# Nanobody design against an XRE family regulator

The target is a DNA-binding XRE family transcriptional regulator from *Alicyclobacillus sacchari*.

Target sequence: MSDVFGRKLRAFRKLKNLTQIELAEKLAVSVAIVGSLERGTRVPTPQLVGEISRILQVSEDELFGRSASDVVGNDDTQARRNVR

Starting nanobody, numbered sequentially along the chain: QVQLVESGGGLVQAGGSLRLSCTASGRTSGIDIMAWFRQAPGKERDRVSAIIIEYDYTWYHDSVKGRFTISRDNAKNTVYLQMNSLKPEDTAVYYCAAAMNSYFADPDYFDYWGQGTQVTVSS

A model of the two together, with the target as the first chain:
Amino acid sequence: MSDVFGRKLRAFRKLKNLTQIELAEKLAVSVAIVGSLERGTRVPTPQLVGEISRILQVSEDELFGRSASDVVGNDDTQARRNVR
Amino acid sequence: QVQLVESGGGLVQAGGSLRLSCTASGRTSGIDIMAWFRQAPGKERDRVSAIIIEYDYTWYHDSVKGRFTISRDNAKNTVYLQMNSLKPEDTAVYYCAAAMNSYFADPDYFDYWGQGTQVTVSS
């Protein structure tokens, strides 16, 4: 239960073909922060969750395992930047 | 601990279709992601497609988007790559790979690999 975010983060990062270093660069954080988030030894801030959601194009609800069935396919229109 | 066996490769004319299968056996319940890679002679191995086993989220390399479809069976032990509108540049050895949901596995690599299956697309 407490590891849901970390496991989802790792799965989606790997799905998007990113290494931990590459994700850390995109988030402007150390790779150690990404590693600890994925292992579940660090709790992400709301701001960091938002950045992760934007970079991976995955909703915050999906990252926390709350609402996989409600995912809307607005990610393909993200270029308009009116959809958070 | 996990074995991956590919099948379905062969010779096909340009514009044709093939369906690759990869069956996982062993301790498969820990698999997070399965993927298809390919390697043409003299080239590096490239990732073609991937799927998160539990939730069916998929990824495609731009060169195959719209032509290839990755899917899985209900038991989540077999993944498929449906390859349509094949082109000569799709000729390669196709490999199945699996990444485990384990804190002890390398976080950036796939942990298990199949032996590969040849796909040859003739014009």

Every structure here is a prediction, and every statement about binding is inferred from those predictions rather than measured.

## Round 1

In the binder's CDR3, the backbone of Tyr109 hydrogen-bonds to the target's Lys14. What follows from changing tyrosine 109 to serine?

The change is predicted to diminish binding greatly, and no reliable pose emerges. Serine has the same backbone atoms, so the known contact does not explain the loss. The starting design remains the reference, the best design so far.

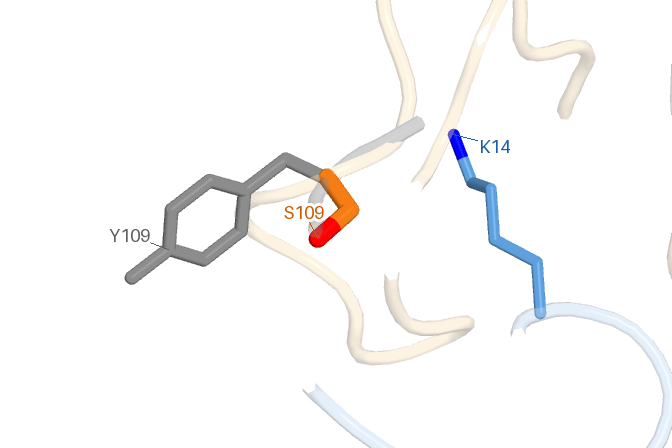
Tyrosine 109 to serine, overlaid on the earlier pose, with the old side chain gray, the new one orange and the target's Lys14 blue. In every panel, a dashed line is a polar contact in that particular model; the discussion ignores those that don't recur across predictions.

## Round 2

The binder's Ile33, in CDR1, rests against the target's Ala11 and Lys14. How does isoleucine 33 to methionine fare?

The predicted effect is negative, and the reference stands. The pose shifts, with methionine touching the target's Lys14 and Leu15 but leaving Ala11. A compact, branched side chain probably fits this helix surface better than a long, flexible one.

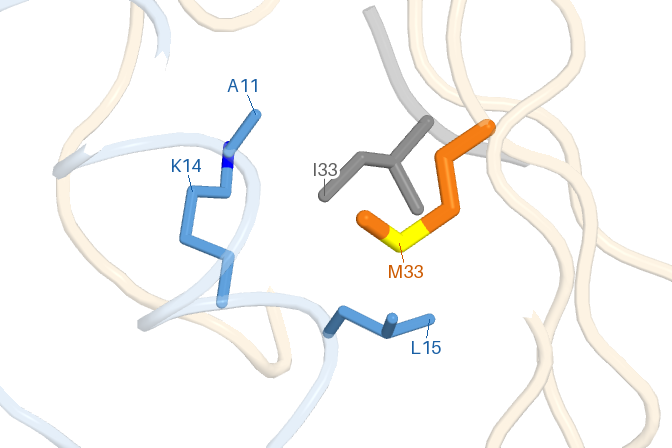
Isoleucine 33 to methionine, with the target's Ala11, Lys14 and Leu15.

## Round 3

In CDR3, the binder's Ala99 grazes the target's Lys14, to which Tyr109 bonds through its backbone. What if alanine 99 to tyrosine is paired with tyrosine 109 to glycine?

The pair is predicted to boost binding and enters the reference. In a shifted pose, Tyr99 lies against Lys14 and Gly109 keeps the backbone bond. The ring may cover lysine's hydrocarbon stem while glycine gives the loop room, but neither change can be credited alone.

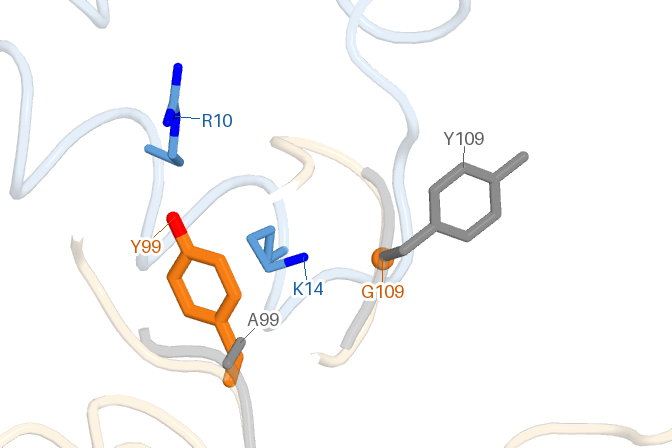
Alanine 99 to tyrosine and tyrosine 109 to glycine, with the target's Arg10 and Lys14.

## Round 4

The binder's Trp59, in CDR2, spans the target's Leu15, Lys16 and Asn17 at the end of a helix. What does tryptophan 59 to threonine do?

It is predicted to be damaging and is dropped. The pose shifts and threonine reaches only Leu15. The binder's Arg47 loses a hydrogen bond to the target's Asn17, while Tyr99 gains one to the target's Arg10. The broad ring likely supplies coverage that a small side chain cannot.

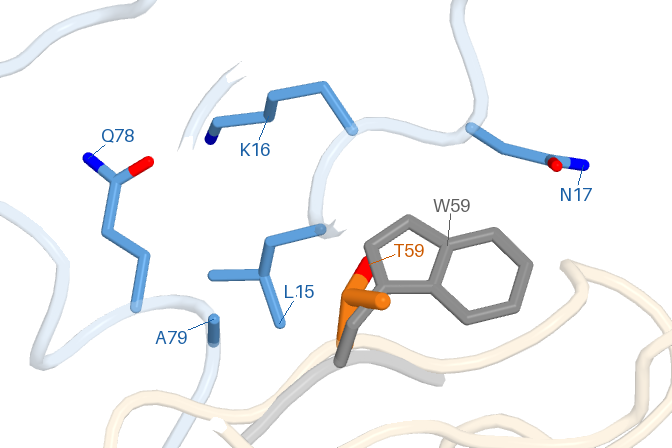
Tryptophan 59 to threonine, with target residues including Leu15, Lys16 and Asn17.

## Round 5

In CDR3, the binder's Ser102 brushes the target's Arg10, and Gly109 makes its backbone bond to the target's Lys14. What comes of serine 102 to aspartate with glycine 109 to asparagine?

The predicted effect is strongly negative, so neither is kept. Asp102 finds no lasting partner despite the nearby arginine, and Asn109 retains the backbone bond. Either change could disturb the loop's shape, but the contacts do not identify a cause.

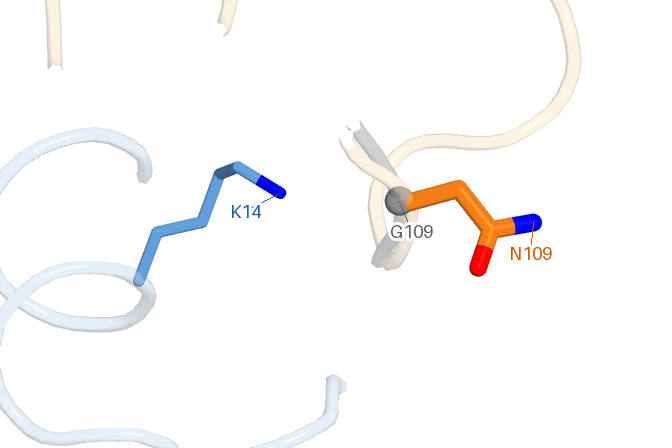
Glycine 109 to asparagine, with the target's Lys14.

## Round 6

The binder's Ala50, in CDR2, only just reaches the target's Leu15. What is the effect of alanine 50 to threonine?

This is predicted to diminish binding, and alanine stays. Threonine packs against Leu15 and the binder's Tyr99 bonds to the target's Arg10, but the framework residue Arg47 loses its hydrogen bond to the Leu15 backbone. The added bulk may crowd a neighbor out of a useful contact.

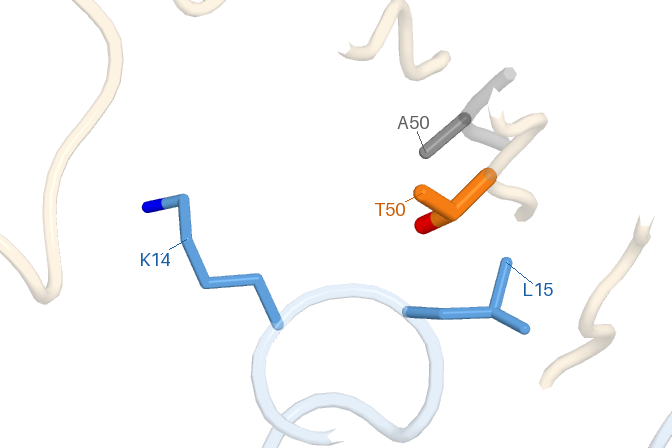
Alanine 50 to threonine, with the target's Lys14 and Leu15.

## Round 7

The binder's Glu54, in CDR2, has no consistent contact with the target. How does glutamate 54 to tryptophan turn out?

It is predicted to be advantageous and joins the reference. Tryptophan settles against the target's Lys8, Ala11 and Phe12, plausibly burying a largely nonpolar stretch of helix. As the pose shifts, the binder's Asp32 meets the target's Arg7, and Tyr55 meets the target's Phe12 and Glu62. The binder's Arg47 gives up its hydrogen bond to the target's Asn17, which therefore seems dispensable.

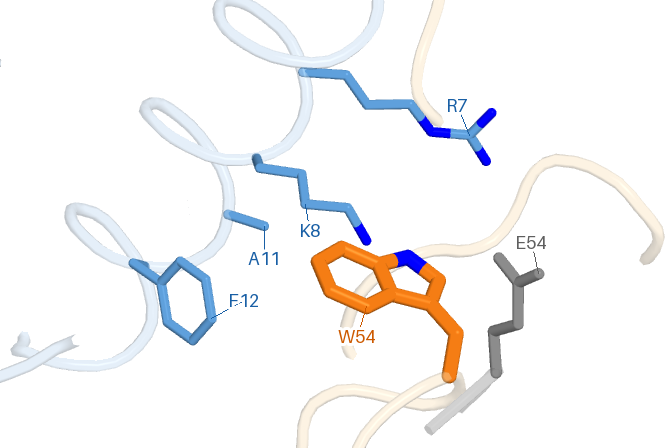
Glutamate 54 to tryptophan, with the target's Arg7, Lys8, Ala11 and Phe12.

## Round 8

The binder's Asp108, in CDR3, forms a salt bridge with the target's Arg13, touches Thr19 and hydrogen-bonds to the Gln20 backbone. What happens with aspartate 108 to valine?

The change is predicted to be severely damaging and is discarded. Valine holds none of these contacts, probably because both polar interactions need the carboxylate. The binder's Asp106 picks up salt bridges to the target's Arg13 and Lys14, but these apparently cannot compensate, and Asp32, Tyr55 and Trp59 each lose a contact.

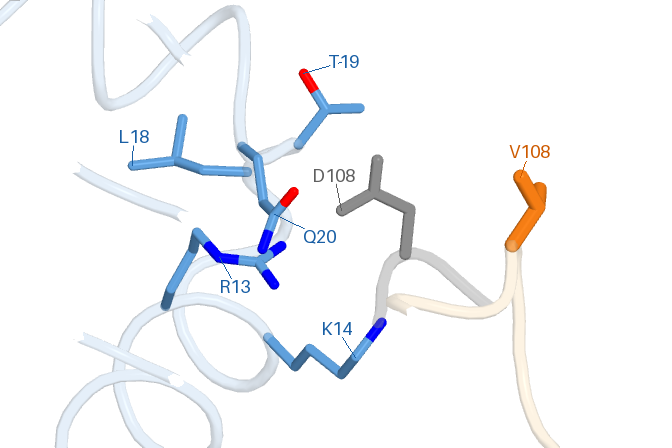
Aspartate 108 to valine, with target residues including Arg13, Thr19 and Gln20.

## Round 9

The binder's Tyr57, in CDR2, touches the target's Phe12, Leu15, Val58 and Glu62, hydrogen-bonding to the last. Its Tyr99 lies against the target's Arg10 and Lys14 and bonds to Arg10. What results from tyrosine 57 to phenylalanine with tyrosine 99 to arginine?

Together they are predicted to diminish binding sharply, and the reference holds. The binder docks differently, with Phe57 on the target's Asp3, Phe5, Pro44 and Phe64, and Arg99 at the target's Thr45 and Gln47. The original basic patch may repel arginine, although the two changes are not separated.

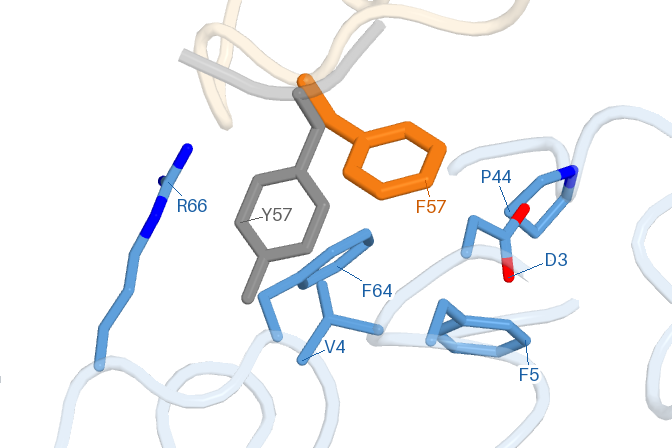
Tyrosine 57 to phenylalanine, with the old binder overlaid on the new pose and target residues including Asp3, Phe5, Pro44 and Phe64.

## Round 10

The binder's Ile51, in CDR2, skims the target's Leu15, while Gly109 bonds through its backbone to the target's Lys14. What about isoleucine 51 to arginine with glycine 109 to isoleucine?

The predicted effect is markedly negative, and both are set aside. Each position keeps its contact, but the pose shifts. The binder's Ile33 replaces Tyr57 against Leu15, and Tyr99 loses its bond to the target's Arg10. Added charge or a stiffer CDR3 could be responsible.

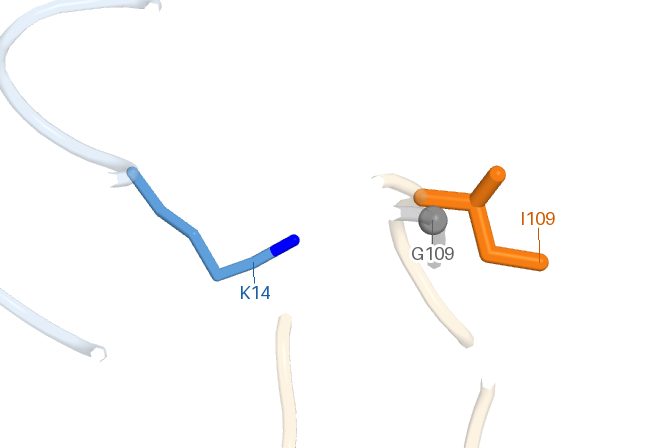
Glycine 109 to isoleucine, with the target's Lys14.

## Round 11

The binder's Tyr57 contacts the target's Phe12, Leu15 and Val58 and hydrogen-bonds to Glu62. What does tyrosine 57 to glutamine do on its own?

It is predicted to be tolerated, with no clear gain, so tyrosine stays. In a shifted pose, glutamine keeps only Phe12 and Leu15, and the binder's Tyr55 parts from the target's Asp70. The Glu62 bond thus seems optional, which points tentatively to Arg99 as the trouble in round 9.

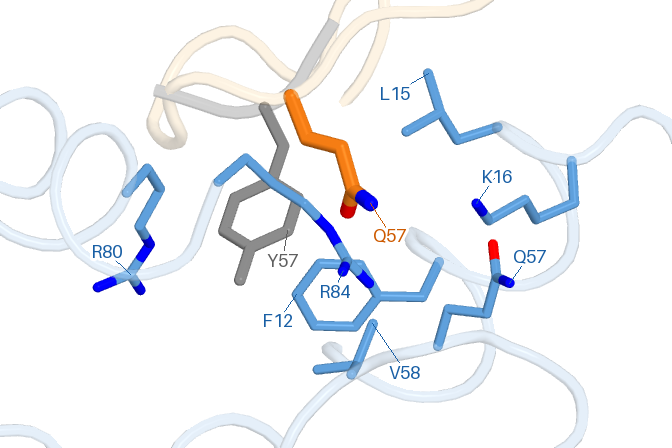
Tyrosine 57 to glutamine, with target residues including Phe12, Leu15 and Val58.

## Round 12

The binder's Ile51 makes only glancing contact with the target's Leu15. How does isoleucine 51 to glutamine compare?

The predicted effect is neutral, and the reference is unchanged. Glutamine is equally peripheral, and the binder's Tyr99 loses its bond to the target's Arg10 at no evident cost. This hints that Ile109 matters in round 10, though arginine at 51 could be harmful where glutamine is not.

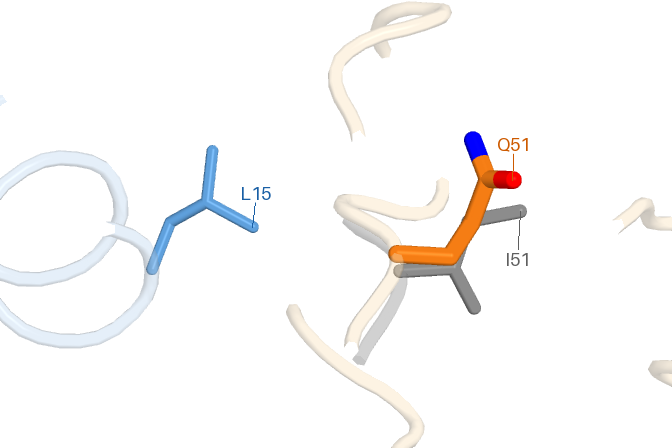
Isoleucine 51 to glutamine, with the target's Leu15.

## Round 13

The binder's Asp32, in CDR1, lies against the target's Arg7 and forms a salt bridge with it. What follows from aspartate 32 to alanine?

This is predicted to diminish binding greatly and is not kept. Alanine makes no stable contact and the pose shifts. The binder's Trp54 leaves the target's Lys8 and Ala11, and Tyr55 leaves the target's Phe12, though the binder's Arg47 and Tyr103 gain contacts. The salt bridge probably helps hold CDR2 against the helix.

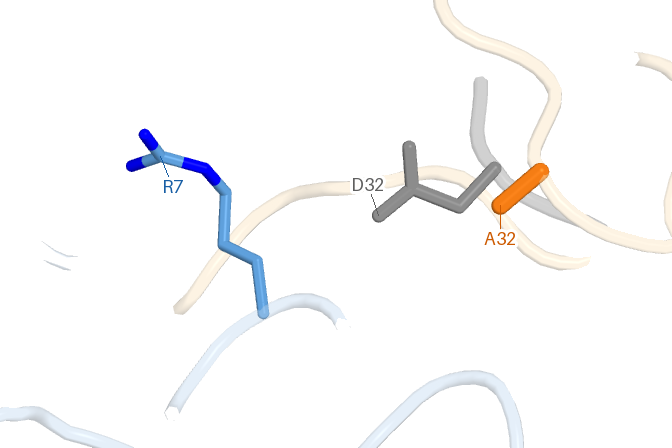
Aspartate 32 to alanine, with the target's Arg7.

## Round 14

The binder's Asp32 pairs with the target's Arg7, and its CDR2 residue Ile52 nestles among the target's Ala11, Phe12 and Leu15. What comes of aspartate 32 to lysine with isoleucine 52 to valine?

The combination is predicted to be highly damaging and is dropped. No dependable pose is found. Lysine would put like charges together, and round 13 suggests that losing aspartate is costly enough. Valine may loosen the hydrophobic packing, but its share is unknown.

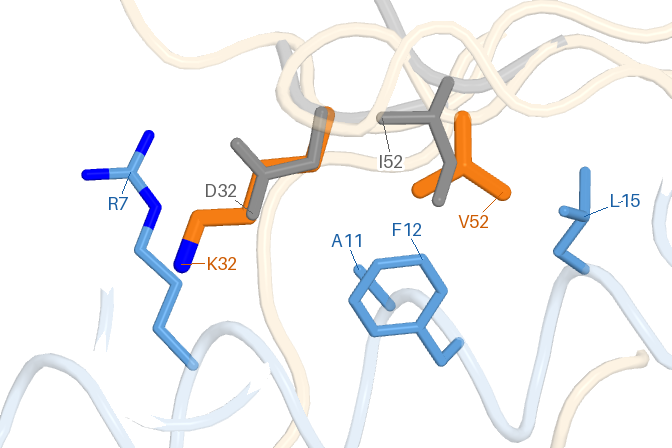
Aspartate 32 to lysine and isoleucine 52 to valine, overlaid on the earlier pose with the target's Arg7, Ala11, Phe12 and Leu15.

## Round 15

The binder's Tyr55, in CDR2, hydrogen-bonds to the target's Lys8 and Asp70 and touches Phe12, Glu62 and Ser69. What is the effect of tyrosine 55 to asparagine?

The predicted effect is positive, and the change enters the reference. Asparagine merely grazes Phe12, and the binder's Tyr57 loses touch with the target's Leu15, so the contacts do not explain the gain. Asparagine may suit the turn of the loop or ease crowding beside the binder's Trp54.

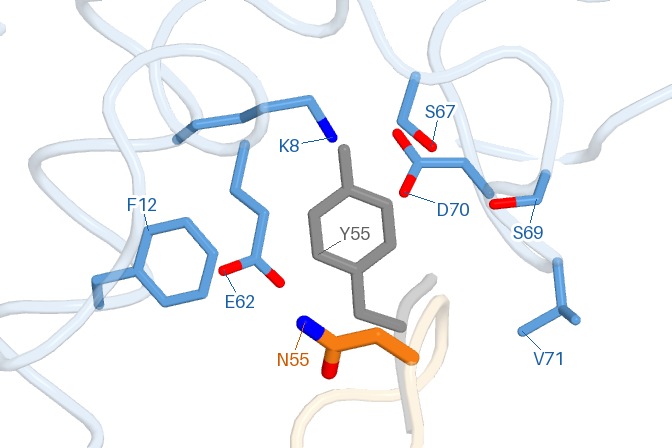
Tyrosine 55 to asparagine, with target residues including Lys8, Phe12, Glu62, Ser69 and Asp70.

## Round 16

The binder's Ile31, in CDR1, has no persistent contact with the target. What does isoleucine 31 to phenylalanine do?

It is predicted to leave binding essentially unchanged, so isoleucine stays. Phenylalanine finds no lasting partner either, suggesting that an added ring offers little without a surface within reach.

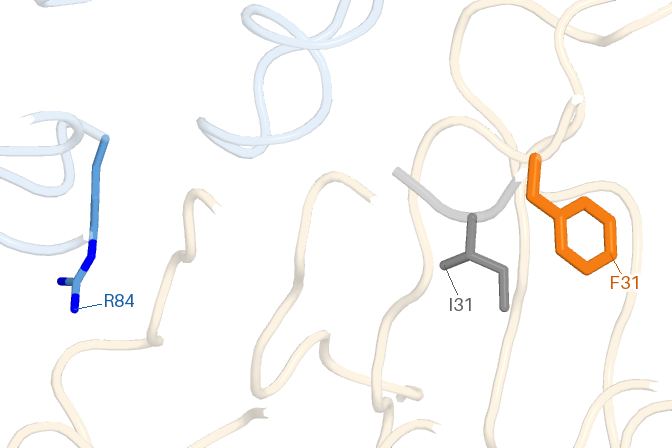
Isoleucine 31 to phenylalanine, with the target's Arg84.

## The final design

The best design is the reference from round 15, carrying glutamate 54 to tryptophan, tyrosine 55 to asparagine, alanine 99 to tyrosine and tyrosine 109 to glycine. Its interface is confidently modelled, and it is predicted to bind far better than the start.

Final sequence: QVQLVESGGGLVQAGGSLRLSCTASGRTSGIDIMAWFRQAPGKERDRVSAIIIWNDYTWYHDSVKGRFTISRDNAKNTVYLQMNSLKPEDTAVYYCAAYMNSYFADPDGFDYWGQGTQVTVSS

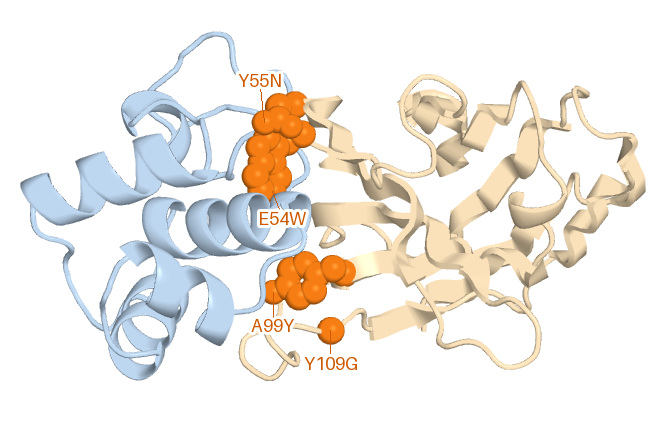
The final complex, with the target pale blue, the binder pale orange and the side chains that differ from the start as orange spheres.

## What this target wants

The predictions favor acidic anchors at both ends of the site: the binder's Asp32 facing the target's Arg7, and Asp108 facing the target's Arg13 and Gln20 backbone.

Between them, they favor close nonpolar packing on the target's helix. The binder's Ile33 covers Ala11 and Lys14, Ile52 meets Ala11, Phe12 and Leu15, Trp54 lies on Lys8, and Trp59 spans Leu15 to Asn17. Tyr99 against the target's Arg10 and Lys14 is favored together with Gly109. Binder position 50 does better small, leaving Arg47 bonded to the target's backbone, and position 55 prefers asparagine to tyrosine. Positions 31, 51 and 57 allow some variation.

The predictions argue against removing either acidic anchor, shrinking Trp59 or lengthening Ile33. Less certainly, they disfavor replacing Gly109 or placing positive charges opposite this basic face.